Client: Which surface of the target does the binder cover?

Consultant: A helical stretch of an IS110-like transposase N-terminal domain-containing protein from Pseudomonadota, with hydrophobic patches at either end and a more polar middle. The binder's first helix lies along it, with some support from the second. All structures and outcomes here are computed, not measured.

Client: The target sequence is: MYRTKVGVDLAKNIIQVCTLHGKKVTSNVGMSTVEFSLWLAKSKPVTVAFEACSTSNYWYQQAIKAGHDARLISAKLVKAVRQNQKTDKNDALAIAQTLFLPEVSFINGKNIEQQQLQSIQRLRELAIKSQNASQKQIVSLLLELNIRLPNT

The starting minibinder, our first parent, is: DELVILLILLLERLQRIMKRMIEKLDELEELYKMLERADDDTREEIREKRRELMEEIADILPERDYLSEIVRILKVVLRRRRGREEEEEERRRR

Folding the sequences together gives this model.
Amino acid sequence: MYRTKVGVDLAKNIIQVCTLHGKKVTSNVGMSTVEFSLWLAKSKPVTVAFEACSTSNYWYQQAIKAGHDARLISAKLVKAVRQNQKTDKNDALAIAQTLFLPEVSFINGKNIEQQQLQSIQRLRELAIKSQNASQKQIVSLLLELNIRLPNT
Amino acid sequence: DELVILLILLLERLQRIMKRMIEKLDELEELYKMLERADDDTREEIREKRRELMEEIADILPERDYLSEIVRILKVVLRRRRGREEEEEERRRR
Repeated sequence: MYRTKVGVDLAKNIIQVCTLHGKKVTSNVGMSTVEFSLWLAKSKPVTVAFEACSTSNYWYQQAIKAGHDARLISAKLVKAVRQNQKTDKNDALAIAQTLFLPEVSFINGKNIEQQQLQSIQRLRELAIKSQNASQKQIVSLLLELNIRLPNT
Repeated sequence: DELVILLILLLERLQRIMKRMIEKLDELEELYKMLERADDDTREEIREKRRELMEEIADILPERDYLSEIVRILKVVLRRRRGREEEEEERRRR
């Protein structure tokens, strides 16, 4: 983990970037997506944290490709660290502050792919359940036509 | 009864679609397991195969949703017809 730590809040209209050197806030500024992409590409390697959500995986991967030490943080942990009212600046600060916690608290890249795998497994379970329900309906409807299926 | 037979045939088609989807989801799960073991050179090849497989699964979803809606509508029609038949039988008893 690098000494310079960055918390990134992916707000609706703006990307808020809070930079800590040690425990001191050195900047907390909003960026467009273009500005943030350039910032990732031009900055020296730093530790960059994102709150895990549907949009953060893209930027997490972009930060890794740019050579940064990227981390994903659960929303529950960010909420626990937040001391002030919920604003873009305070949210970005809270995200950066999670980087001082033990690494066991972080979501790594495998956790994102593990979450995607869990979603695939759930989709598979739903598809099997639907297939079984359809089979039961077919058997019932055939019985209504006085047609009995042979035993398997 | 033509409505019951049509419903059976559509349910059978829906089962075949779900079987195809399950097979592709099994393949997709295997690609995720391979990504855990992949080195940097093979990782991008696996991601490309994963993307292609996700597109194949996504192509199944509209057909599944369309057939499911037709099945739902036919069940409503059949239920309404059975209700009318029961009302006619009750009138004959009077």

Consultant: The binder has 94 residues, so any residue numbered above 100 is the target's. Every mutation is in the binder.

Client: Tyr32 lies against Glu113, Leu117 and Ile120 and hydrogen-bonds to Gln116, while Arg82 forms a salt bridge with Glu144. Is Y32Q with R82L tolerated without loss of affinity?

Consultant: No, predicted affinity is lost. Gln32 keeps the Gln116 bond and reaches the Glu113 backbone, but Leu82 has no salt bridge, and Leu25 slips off Ile120. Either mutation could be responsible.

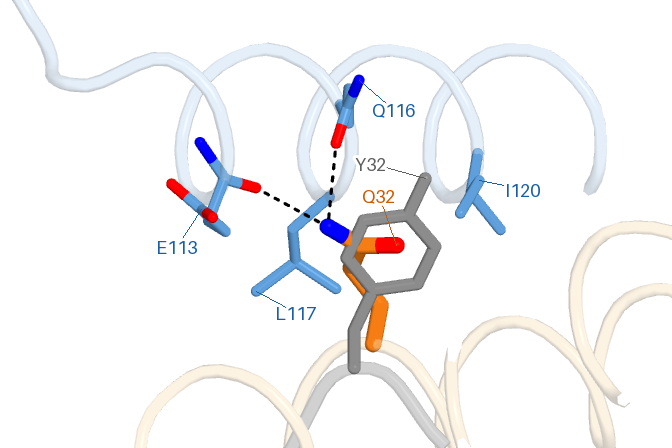
Y32Q near the target's Glu113, Gln116, Leu117 and Ile120, with the old side chain gray, the new one orange and target residues blue. Each close-up shows one of several predicted models, with close polar atoms joined by dashes; the text follows the consensus of the predictions, so the two can differ.

Client: Met18 rests on Ala127, and Arg82 pairs with Glu144. Would you expect M18L with R82Y to destabilise the complex?

Consultant: No, modelled stability stays about the same. Leu18 adds Ser130 and Gln131 to its contacts, while Tyr82 hydrogen-bonds to Glu144 and leans on Arg148. These may offset the lost salt bridge. The parent stays.

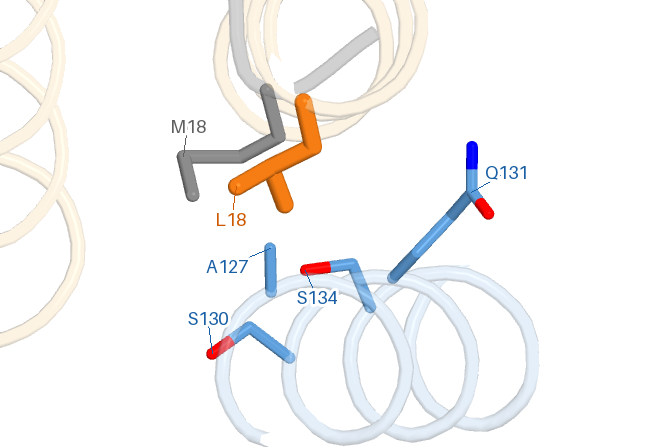
M18L beside the target's Ala127, Ser130, Gln131 and Ser134.

Client: Leu7 touches Leu141, and Ile8 touches Leu141 and Leu142. Would the L7V, I8L mutant be a stronger or a weaker candidate?

Consultant: Weaker, the prediction suggests. Both positions keep their partners, and Leu8 adds Ile138, but Leu11 leaves Ser134 and Gln15 loses its bond to Gln135. Reshaping these side chains may shift how the helix sits.

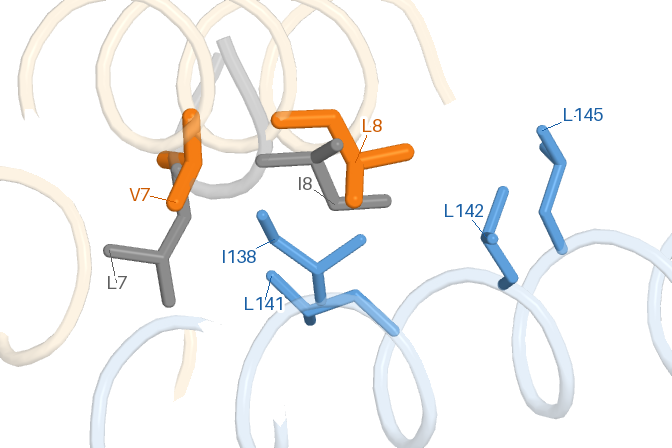
L7V and I8L facing the target's Ile138, Leu141, Leu142 and Leu145.

Client: Leu7 meets Leu141, and Leu25 covers Ile120, Leu123 and Arg124. Asp26 pairs with Arg124, while Glu29 touches Leu117 and bonds to Gln121. What do L7M, L25G, D26Q and E29K do to binding?

Consultant: They weaken predicted binding greatly, leaving no reliable bound structure. Glycine removes a packing side chain and favors helices poorly, while the acids near Arg124 give way to a neutral residue and a base. Any of that could contribute.

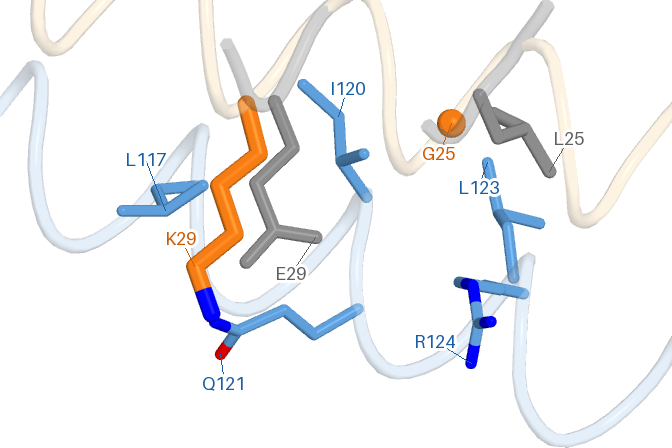
L25G and E29K, laid onto the parent's pose, near the target's Leu117, Ile120, Gln121, Leu123 and Arg124.

Client: Leu11 sits among Ser134, Gln137 and Ile138, and Arg50 forms a salt bridge with Glu113. Does L11Y with R50M weaken the interaction?

Consultant: Yes, the modelled interaction weakens. Met50 makes no lasting contact, Tyr11 moves to Gln135 and Ile138, and Val4 and Leu7 both leave Leu141. The ring may be too bulky there, though the lost salt bridge could also matter.

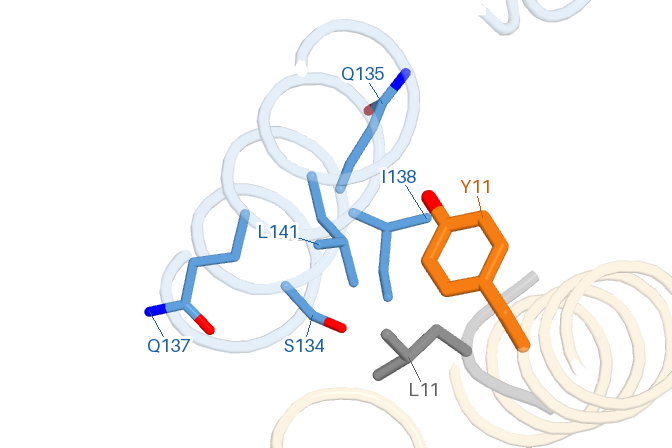
L11Y among the target's Ser134, Gln135, Gln137, Ile138 and Leu141.

Client: Tyr32 bonds to Gln116 amid Glu113, Leu117 and Ile120, and Leu35 only grazes Glu113. Explain briefly how Y32F with L35I changes binding.

Consultant: It leaves predicted binding as is. Phe32 loses the hydrogen bond but still covers Gln116, Leu117 and Ile120, and Ile35 remains marginal. The hydroxyl seems dispensable here. The parent is unchanged.

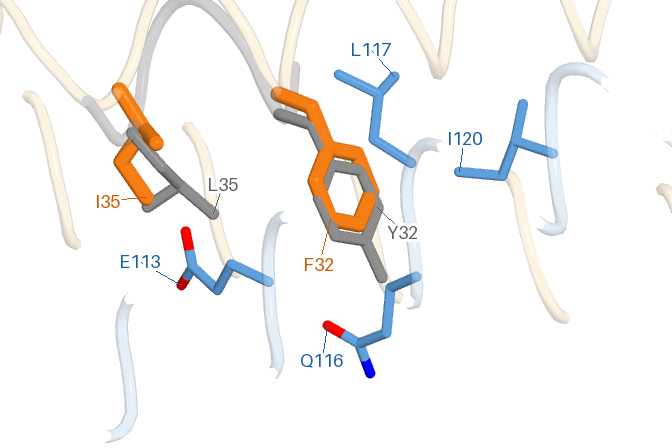
Y32F and L35I near the target's Glu113, Gln116, Leu117 and Ile120.

Client: Leu25 and Tyr32 share Ile120, Arg47 brushes Glu113, and Arg50 pairs with it. Are L25E, Y32F, R47M and R50A tolerated together?

Consultant: No, predicted affinity falls steeply, and no dependable pose emerges. Y32F was tolerated with L35I, so suspicion falls on placing a charge against Ile120 and Leu123, or on removing the arginines near Glu113.

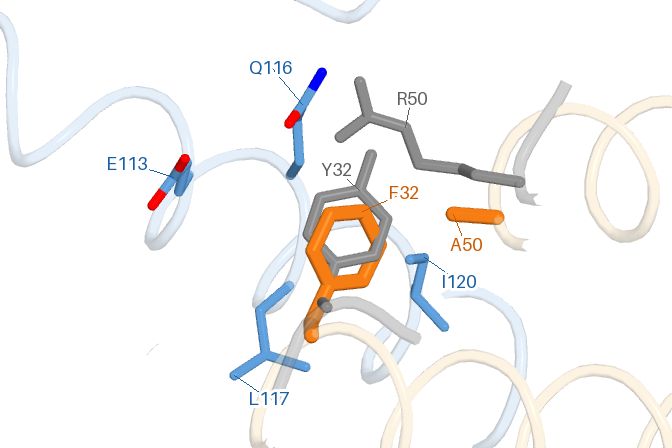
Y32F and R50A with the target's Glu113, Gln116, Leu117 and Ile120.

Client: Ile8 contacts Leu141 and Leu142, and Tyr32 spans Glu113 to Ile120. Would you expect I8L with Y32V to destabilise the complex?

Consultant: Yes, it is predicted to be severely destabilised, with no trustworthy placement of the binder. Valine is short and less suited to helices, and I8L also appeared in a weaker mutant. Disturbing both ends of the interface may be too much.

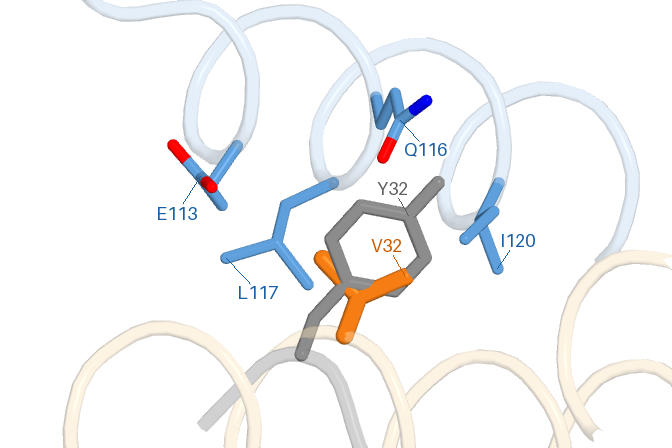
Y32V opposite the target's Glu113, Gln116, Leu117 and Ile120.

Client: Glu12 touches Ile138, Met18 touches Ala127, and Leu25 covers Ile120, Leu123 and Arg124. Glu36 has no stable partner. Would E12M, M18Y, L25Y and E36M make a stronger or a weaker candidate?

Consultant: Stronger, by prediction, and this mutant becomes the parent. Met12 offers Ile138 a nonpolar neighbour, Tyr18 lies on Ser130 and Gln131, Tyr25 keeps the leucine's partners, and Met36 reaches Gln114. Broader nonpolar coverage probably outweighs some lost contacts at Leu11 and Gln15, but no single mutation can take the credit.

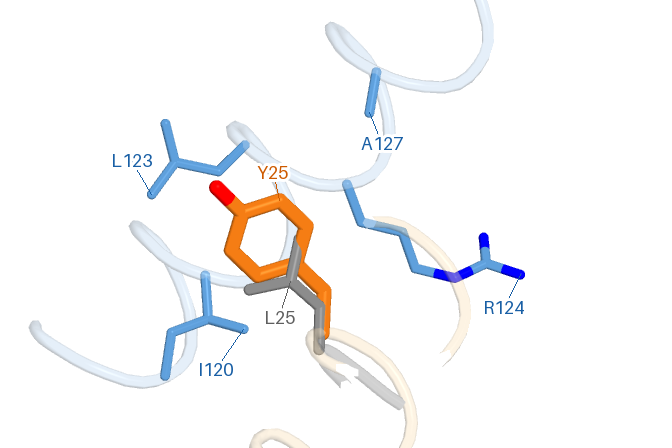
L25Y against the target's Ile120, Leu123, Arg124 and Ala127.

Client: In this parent, Glu29 packs against Leu117 and Gln121, bonding to the latter, and Tyr32 still bonds to Gln116. What does E29D with Y32F do to binding?

Consultant: It weakens predicted binding. Asp29 keeps its hydrogen bond but no longer packs against Gln121, and Phe32 loses the Gln116 bond. Since Y32F was tolerated earlier, the shorter acid is the likelier cause, although the parent has changed.

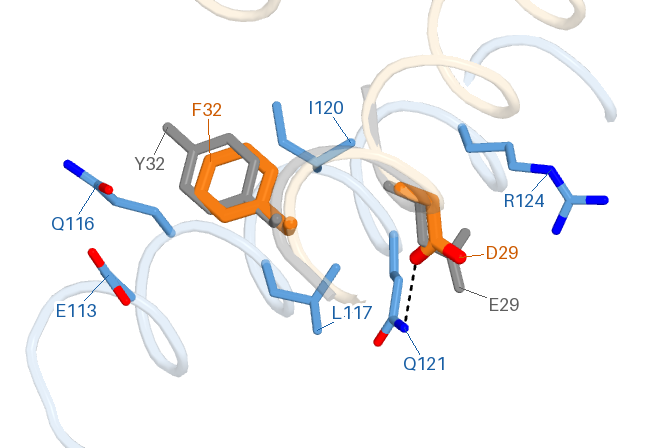
E29D and Y32F near the target's Glu113, Gln116, Leu117, Ile120, Gln121 and Arg124.

Client: Ile8 meets Leu141 and Leu142, and Tyr18 meets Ser130 and Gln131. Does I8V with Y18R weaken the interaction?

Consultant: No, it is essentially unaffected in the model. Both positions keep their partners, and Arg18 adds a hydrogen bond to Ser134. This polar stretch seems to accept quite different side chains. We keep the parent.

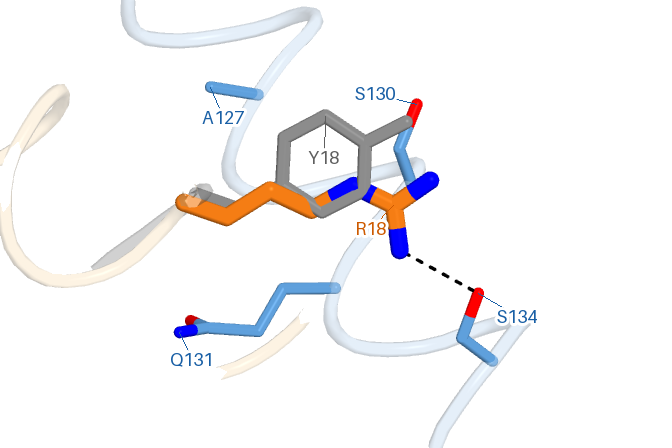
Y18R by the target's Ala127, Ser130, Gln131 and Ser134, with the parent laid onto the new pose.

Client: Gln15 bonds to Gln135, and Glu29 touches Leu117 and bonds to Gln121. How does Q15D with E29I change binding?

Consultant: It boosts predicted binding, so both mutations enter the parent. Asp15 bonds to Gln131 as well as Gln135, and Leu11 regains Ser134. Ile29 gives up a hydrogen bond but adds Ile120 to its packing. Each plausibly suits its surroundings, one polar and one largely hydrophobic, though their effects cannot be separated.

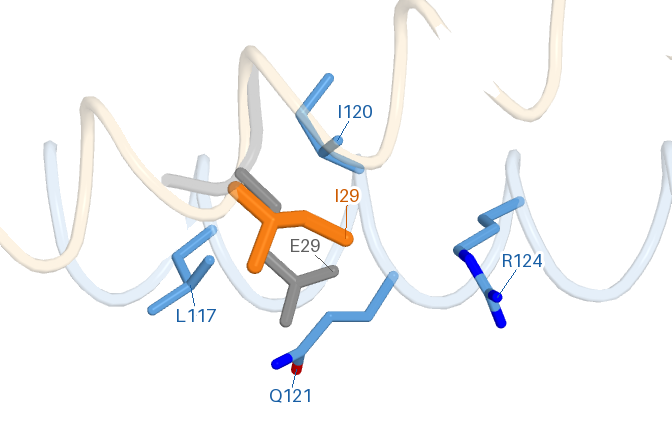
E29I beside the target's Leu117, Ile120, Gln121 and Arg124.

Client: Glu69 has no regular target contact, and Arg82 still pairs with Glu144. Is E69A with R82L tolerated?

Consultant: Yes, with predicted affinity unchanged. Neither new residue engages the target, so the salt bridge appears expendable, perhaps because it lies at the edge, where water competes. The parent stands.

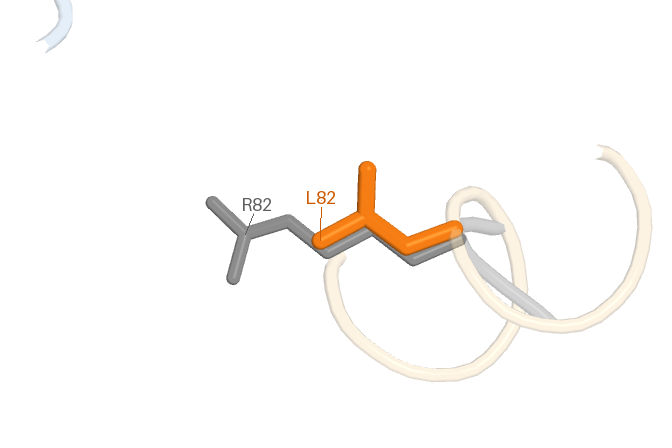
R82L, with the parent laid onto the new pose and no target residue close enough to draw.

Client: Val4 touches Leu141 and Leu145, and Tyr18 touches Ser130 and Gln131. Tyr25 now spans Ile120, Leu123, Arg124 and Ala127, and Ile29 covers Leu117, Ile120 and Gln121. Would you expect V4I, Y18R, Y25A and I29L to destabilise the complex?

Consultant: Yes, the prediction is a large loss of stability. Ile4, Arg18 and Leu29 keep or extend their contacts, but Ala25 retains only Arg124, and Met12 leaves Ile138. Uncovering the patch at Ile120 and Leu123 is the likeliest cause. It fits the poor showing of mutants with glycine or glutamate at 25, though none changed that position alone.

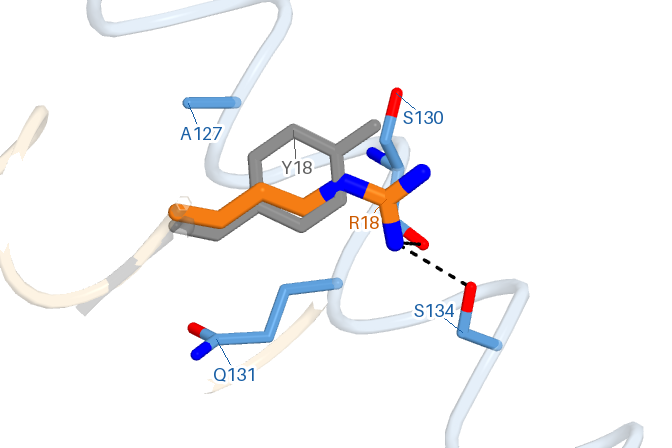
Y18R near the target's Ala127, Ser130, Gln131 and Ser134, with the parent laid onto the new pose.

Client: Tyr32 lies on Glu113 and Leu117 and bonds to Gln116, while Glu88 makes no persistent contact. Would Y32Q with E88A be a stronger or a weaker candidate?

Consultant: Neither; it is predicted to be equivalent, and the parent remains. Gln32 bonds to Gln116 and the Glu113 backbone and touches Leu117 and Ile120, while Ala88 stays unengaged. Glutamine can apparently replace the ring here. The contacts don't explain why Y32Q with R82L fared worse in the starting design.

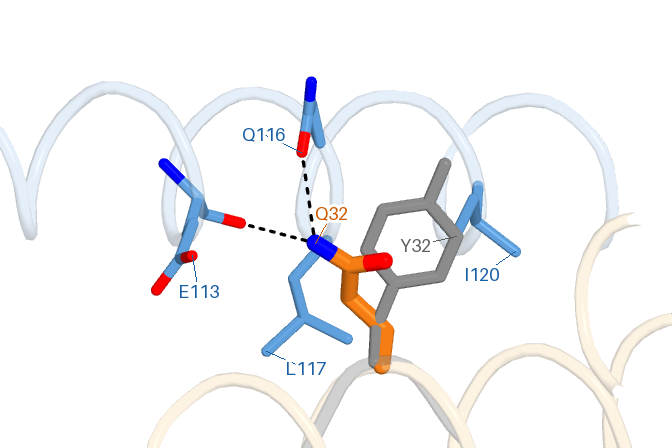
Y32Q among the target's Glu113, Gln116, Leu117 and Ile120, with the parent laid onto the new pose.

Client: Leu35 now rests on Glu113, and Arg82 pairs with Glu144. What does L35F with R82L do to binding?

Consultant: Nothing notable; predicted binding holds steady. Phe35 touches the same glutamate, and Leu82 merely grazes Arg148. Both positions seem peripheral, and the parent is retained.

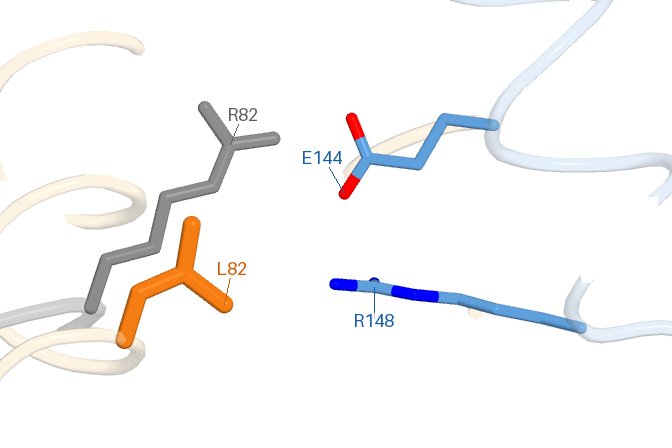
R82L near the target's Glu144 and Arg148.

Client: Tyr18 contacts Ser130 and Gln131, Tyr32 contacts Glu113, Gln116 and Leu117, and Met36 contacts Gln114 and Leu117. Arg50 now only skims Glu113 and Gln116. Do Y18S, Y32S, M36Y and R50H weaken the interaction?

Consultant: Yes, they are predicted to weaken it. Ser18 keeps only Gln131, Ser32 keeps only Leu117, and Asp15 loses its Gln131 bond. Tyr36 bonds to Gln114 and reaches Lys110, while His50 hardly engages. The serines probably cover too little surface.

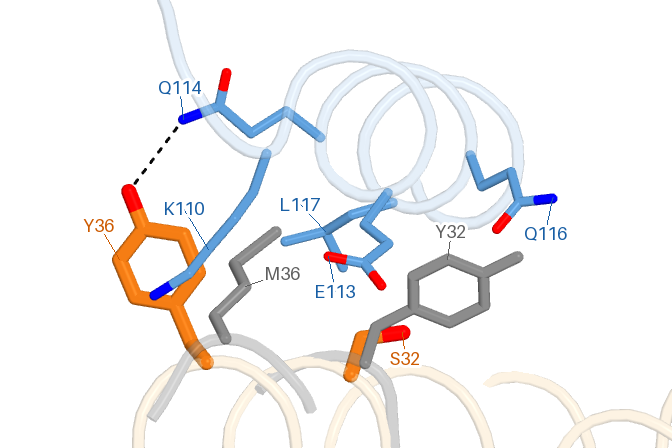
M36Y and Y32S with the target's Lys110, Glu113, Gln114, Gln116 and Leu117.

Client: Met12 touches Ile138, and Ile22 touches Arg124, Ala127 and Ile128. Tyr32 bonds to Gln116 and shares Leu117 with Met36, which also meets Gln114. Explain briefly how M12F, I22L, Y32H and M36I change binding.

Consultant: They erode predicted binding. Phe12 and Leu22 keep their partners, but His32 touches only Ile120, and Ile36 only Glu113. Both have let go of Leu117, which may explain the decline.

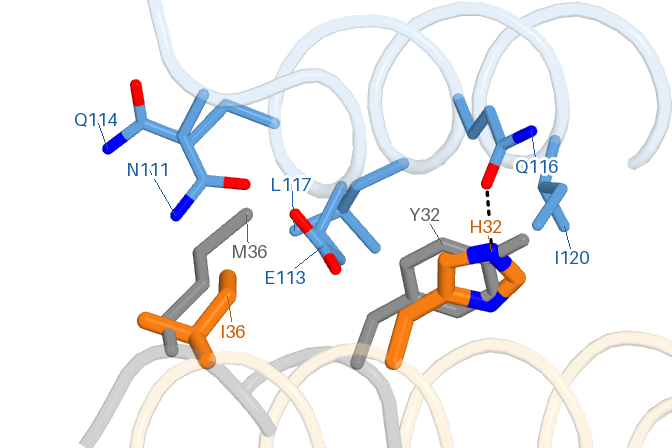
Y32H and M36I near the target's Asn111, Glu113, Gln114, Gln116, Leu117 and Ile120.

Client: Which design comes out best?

Consultant: The current parent, carrying E12M, Q15D, M18Y, L25Y, E29I and E36M. It is predicted to bind far better than the start, with a confidently modelled interface. Its sequence is: DELVILLILLLMRLDRIYKRMIEKYDELIELYKMLMRADDDTREEIREKRRELMEEIADILPERDYLSEIVRILKVVLRRRRGREEEEEERRRR

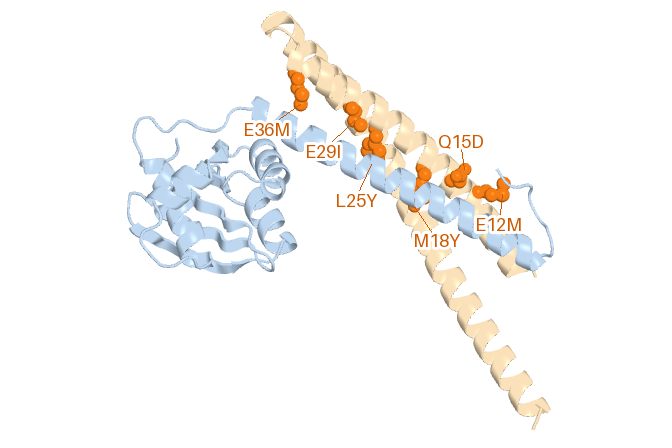
The whole final complex, with the target pale blue, the binder pale orange and side chains that differ from the start as orange spheres.

Client: So what does this target want from a binder?

Consultant: The predictions favor a helix with nonpolar packing at both ends. At one end, binder positions 4, 7, 8, 11 and 12 present aliphatic side chains or methionine to Ile138, Leu141, Leu142 and Leu145. At the other, a large hydrophobic residue at 25 covers Ile120 and Leu123, with Leu28, Ile29 and Met36 extending the cover toward Leu117. Position 32 suits tyrosine or, depending on the parent, phenylalanine or glutamine.

In the middle, the favored design has Asp15 bonding to Gln131 and Gln135, and Ile22 and Asp26 meeting Arg124. Position 18 accepts varied medium or large side chains, while 35 and 82 are forgiving.

The predictions argue against tiny or acidic residues at 25, small ones at 18 or 32, tyrosine at 11, aspartate at 29, and uncovering Leu117. Those warnings all come from combined mutations, so each is an inference.